# Designing a minibinder against a plant ACB domain

The starting design is a 90-residue minibinder that sits against a loop and the neighboring helices of its target, an ACB domain-containing protein from flowering plants (Mesangiospermae). All structures and shifts in binding described here are computed, and none has been checked by experiment.

Target sequence: MGLKEEFEEHAEKAKTLPENTSNENKLILYGLYKQATVGPVNTARPGMFNMKDRAKWDAWKAVEGKSKDEAMSDYITKVKQLLEEAAAN

Starting binder sequence: SFYMMIPVRELLSFDPDQILRFMREYARLSEERKRNFLRALANFFLEHPDFYRRFLKKIRRVSRRFRDDAVREFLRDFFAALKREGLLNQ

The binder's first three helices gather around the target's hydrophobic Met48, Phe49 and Met51. Binder Glu10 forms salt bridges with target Arg45 and Arg54, and binder Arg33 hydrogen bonds to target Asn50. Binder Phe2 rests against target Asn23, Glu24 and Leu27. Each step is compared with the baseline, the best design up to that point.

1. Changing binder phenylalanine 22 to valine leaves predicted affinity about level. In helix 2, the ring contacts target Met48 and Phe49, while the smaller valine reaches only Phe49. The lost contact seems to matter little here, and the baseline stays.

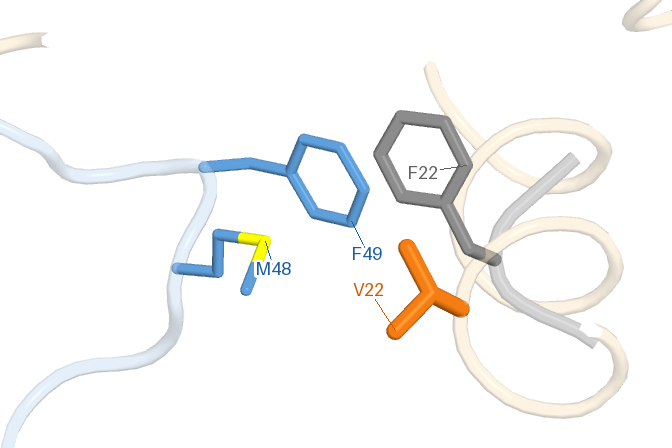
Phenylalanine 22 to valine, with the old side chain gray, the new one orange, and target Met48 and Phe49 blue. Only one of the repeated predictions is pictured each time, with dashes for its possible hydrogen bonds; some don't hold up in repeat predictions, and the text doesn't count them.

2. With binder phenylalanine 37 changed to isoleucine, computed binding goes down sharply. The helix 3 ring lies against target Phe49 and Met51, and without it the binder cannot be placed reliably. A shorter, branched side chain probably fills that space poorly.

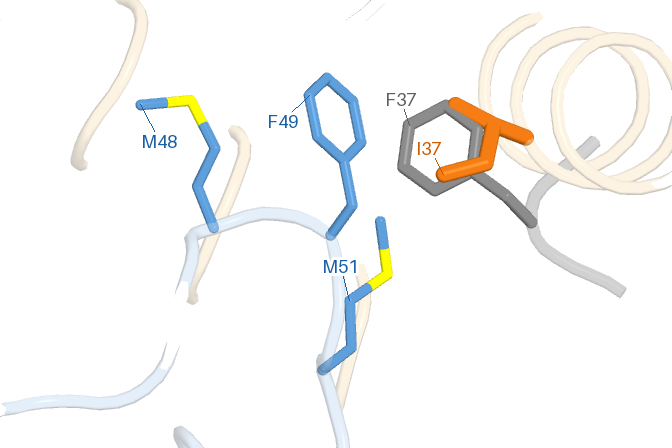
Phenylalanine 37 to isoleucine, with target Met48, Phe49 and Met51.

3. Changing binder isoleucine 6 to aspartate is predicted to stabilize the complex. In helix 1, isoleucine only grazes target Arg45 and Asp58, whereas aspartate forms salt bridges with Arg45 and Arg54. These apparently outweigh repulsion from Asp58. Binder Glu10 loses its bridge to Arg45 but gains contact with target Met48, and binder Ala40 eases off target Met51. This becomes the baseline.

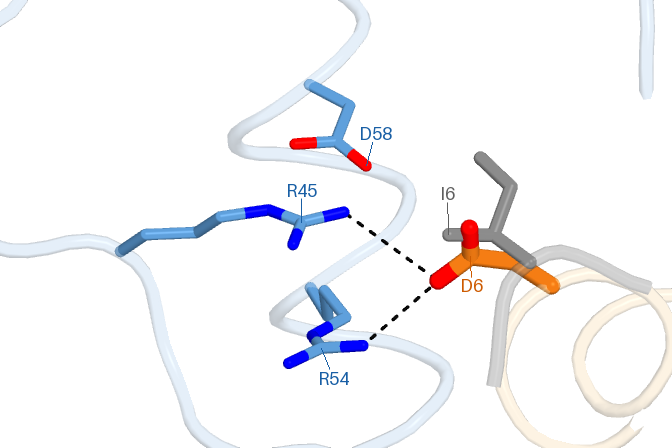
Isoleucine 6 to aspartate, with target Arg45, Arg54 and Asp58.

4. On this new baseline, binder phenylalanine 37 to isoleucine again underperforms badly in silico. With the ring gone from target Phe49 and Met51, the binder's placement is uncertain, so Asp6 does not seem to compensate.

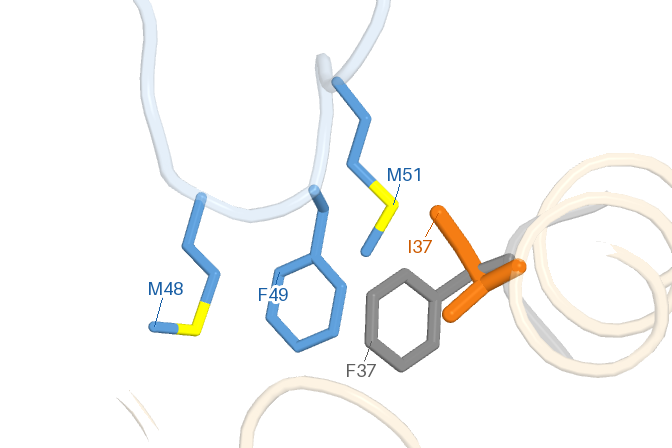
Phenylalanine 37 to isoleucine, beside target Met48, Phe49 and Met51.

5. Repeating binder phenylalanine 22 to valine now makes predicted affinity much lower. The ring contacts target Met48 and Phe49, and the valine variant yields no dependable arrangement. The contacts do not explain why this change is tolerated with Ile6 but not here with Asp6.

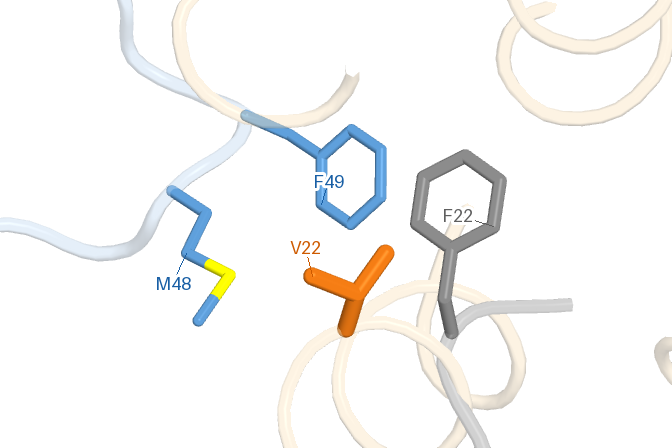
Phenylalanine 22 to valine, beside target Met48 and Phe49.

6. Changing binder proline 7 to aspartate, arginine 33 to aspartate and alanine 40 to glycine makes the design far less likely to bind, by the model. In the baseline, Pro7 meets target Met48, Arg33 hydrogen bonds to target Asn50, and Ala40 brushes target Met51. The variant has no convincing docked position. Charge beside a hydrophobic patch, a lost hydrogen bond or a loosened helix could each contribute.

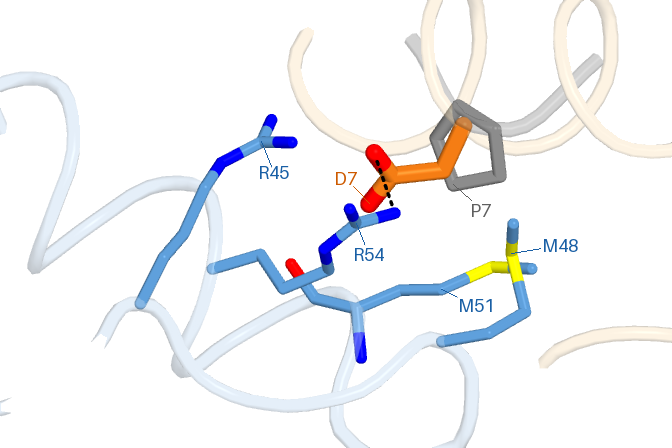
Proline 7 to aspartate, with target Arg45, Met48, Met51 and Arg54.

7. Binder proline 7 to phenylalanine, phenylalanine 14 to tyrosine and phenylalanine 22 to valine come together, and computed binding goes up. Where proline meets only target Met48, Phe7 spans Met48, Phe49 and Met51. Tyr14, in a loop, keeps the Met48 contact, and Val22 touches Met48 and Phe49. Binder Glu10 regains target Arg45, binder Arg33 adds a hydrogen bond to the Phe49 backbone, and binder Asp6 loses its salt bridges along with its closeness to target Asp58. Broader hydrophobic coverage is a plausible cause, though no change is isolated. All three enter the baseline.

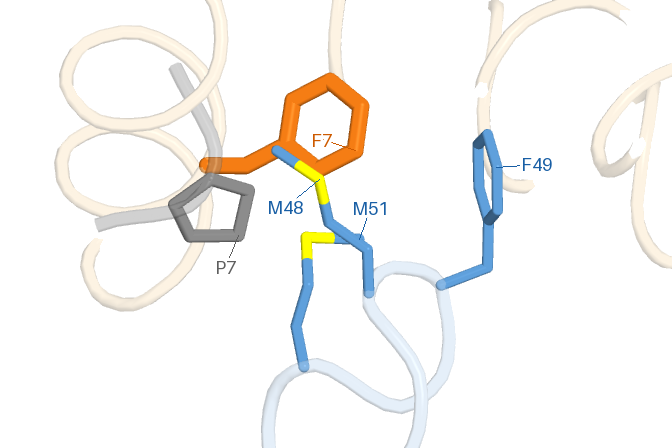
Proline 7 to phenylalanine, with target Met48, Phe49 and Met51.

8. Binder phenylalanine 37 to tyrosine is predicted to destabilize the complex greatly. The ring still meets target Phe49 and Met51, and it even gains a hydrogen bond to the Phe49 backbone. Burying a hydroxyl may cost more than that bond repays.

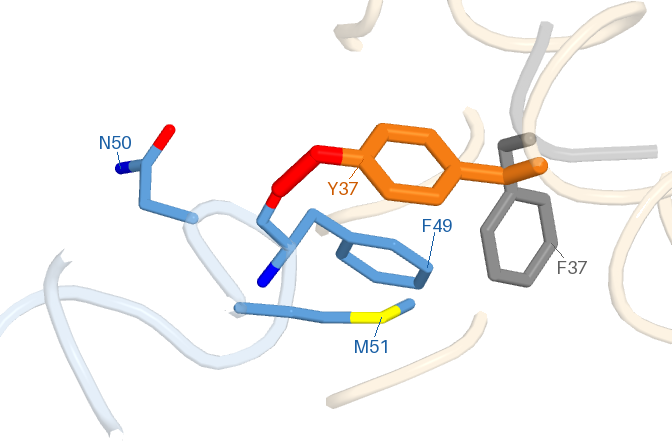
Phenylalanine 37 to tyrosine, with target Phe49, Asn50 and Met51.

9. Changing binder methionine 4 to phenylalanine gives much lower predicted affinity. Both side chains reach from helix 1 to target Met51, so the contacts offer no explanation. Flexible methionine may simply fit better than a rigid ring.

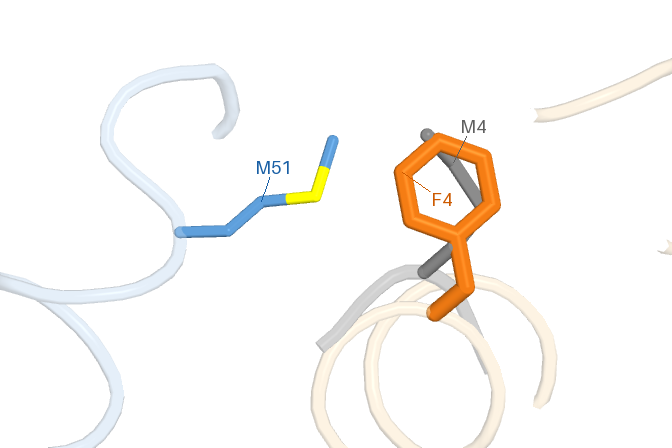
Methionine 4 to phenylalanine, with target Met51.

10. Binder methionine 4 to tryptophan underperforms in silico, though less severely. Contact with target Met51 persists, but binder Phe7 loses target Phe49, suggesting that the bulky ring disturbs its neighbor.

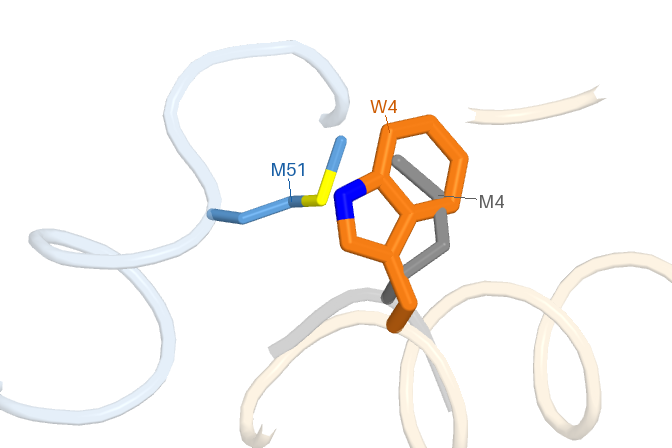
Methionine 4 to tryptophan, with target Met51.

11. When binder phenylalanine 37 changes to tryptophan, computed binding goes down. The larger ring keeps target Phe49 and Met51. Alongside the isoleucine and tyrosine results, this suggests a site matched to phenylalanine's shape and lack of polar groups.

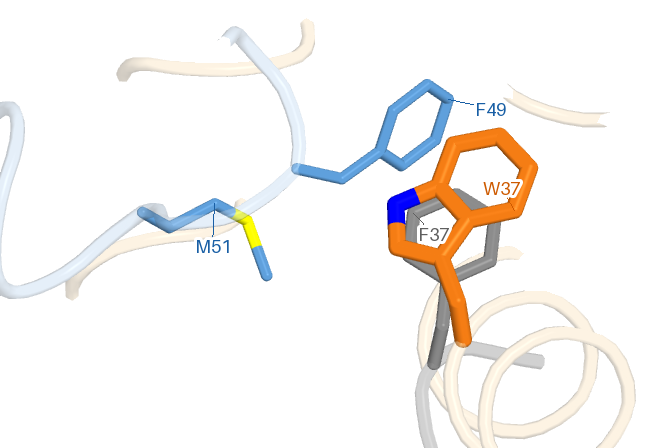
Phenylalanine 37 to tryptophan, with target Phe49 and Met51.

12. Binder glutamate 10 to tyrosine leaves the design much less likely to bind, by the model. From helix 1, glutamate pairs with target Arg45 and Arg54 and leans on Met48, while tyrosine merely skims Met48. Losing the charge pairing is the likely cost.

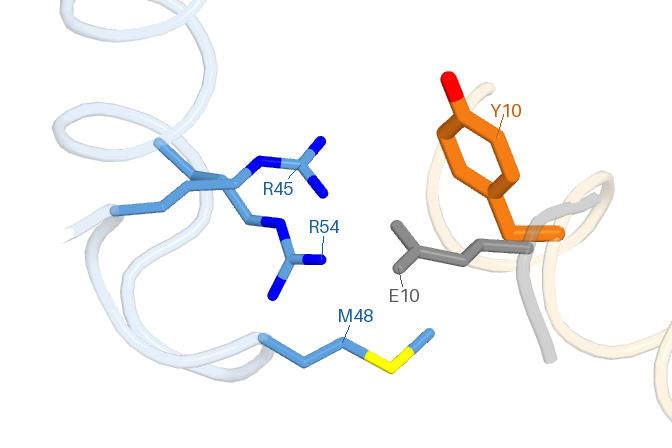
Glutamate 10 to tyrosine, with target Arg45, Met48 and Arg54.

13. Changing binder leucine 29 to methionine leaves computed binding essentially unchanged. Either hydrophobic side chain reaches target Phe49 from this loop position. The baseline keeps leucine.

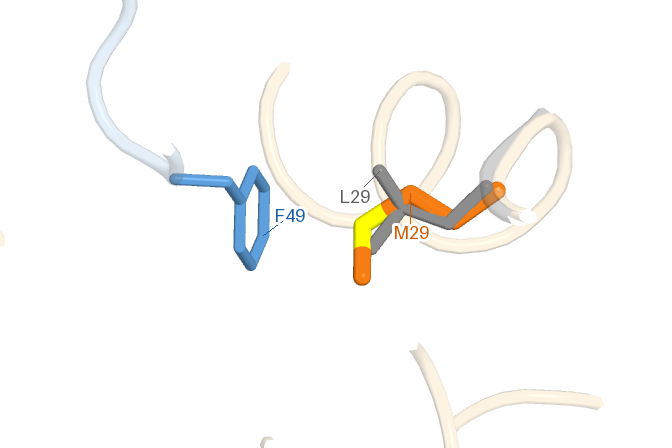
Leucine 29 to methionine, with target Phe49.

14. Binder tyrosine 26 to glutamate performs about like the baseline in silico. Both contact target Phe49 from helix 2, glutamate perhaps through its carbon stem, so the ring appears dispensable. Tyrosine stays.

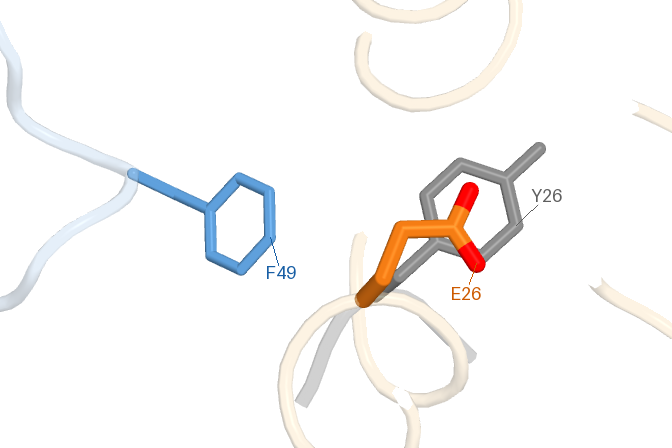
Tyrosine 26 to glutamate, with target Phe49.

15. Returning binder aspartate 6 to isoleucine makes predicted affinity much higher. The aspartate has had no lasting target contact since step 7, and isoleucine only brushes target Ala55, which hardly explains so large a gain. Possibly the charge helps while paired and becomes a burden once unpaired. Isoleucine joins the baseline.

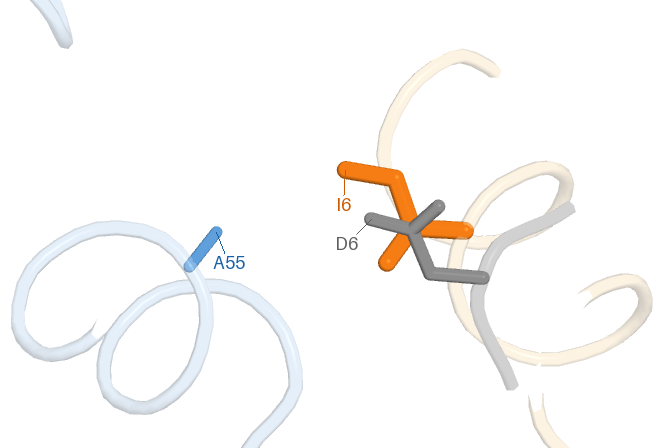
Aspartate 6 to isoleucine, with target Ala55.

16. Together, binder phenylalanine 2 to glutamate, arginine 28 to serine and arginine 33 to lysine are predicted to destabilize the complex strongly. Position 2 keeps target Asn23 but loses Leu27. Lys33, in helix 3, lacks arginine's hydrogen bonds to target Phe49 and Asn50, and position 28 has no consistent target contact in either form. Both losses could matter, but the effects cannot be separated.

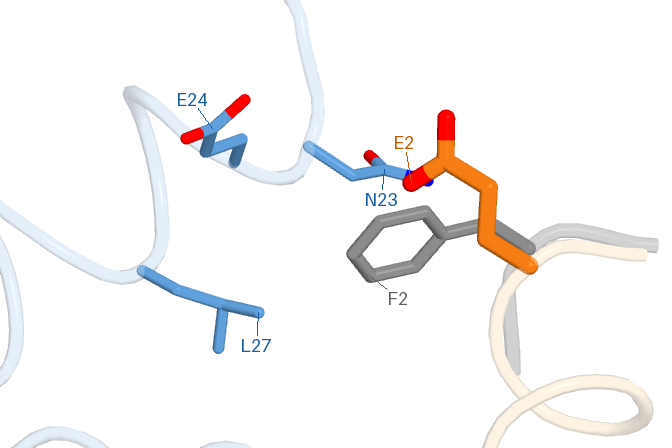
Phenylalanine 2 to glutamate, with target Asn23, Glu24 and Leu27.

The best design comes from step 15, with far higher predicted affinity than the start and a confidently modelled interface. It carries proline 7 to phenylalanine, phenylalanine 14 to tyrosine and phenylalanine 22 to valine.

Final binder sequence: SFYMMIFVRELLSYDPDQILRVMREYARLSEERKRNFLRALANFFLEHPDFYRRFLKKIRRVSRRFRDDAVREFLRDFFAALKREGLLNQ

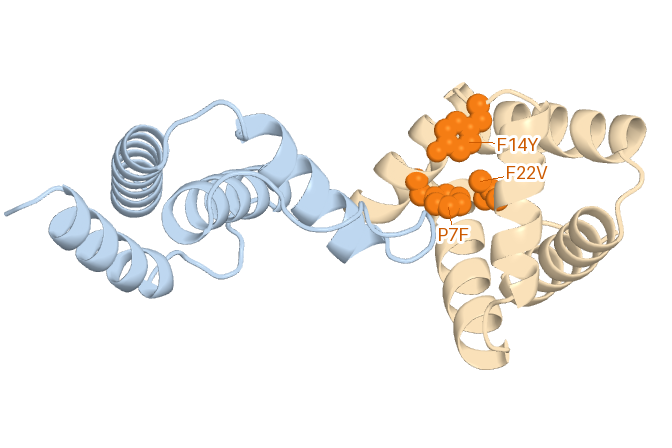
The final complex, with the target pale blue, the binder pale orange and side chains that differ from the start as orange spheres.

For this target, the predictions favor a close hydrophobic fit around its Met48, Phe49 and Met51. On the binder, that means phenylalanine at 37 and flexible methionine at 4, with Phe7, Tyr14 and Val22 favored as a set. Binder Phe2, Tyr3, Leu11 and Glu25 supply further contacts, though none is tested alone. Position 26 tolerates glutamate, and position 29 tolerates methionine.

Around that core, the predictions favor acidic binder Glu10 facing target Arg45 and Arg54, and probably binder Arg33 for its hydrogen bonds to the target loop. They argue against isoleucine, tyrosine or tryptophan at binder position 37, large rings at 4, and an unpaired aspartate at 6. Positions 6 and 22 also show that a change can fare differently once other residues change, so an earlier verdict is worth retesting on a new baseline.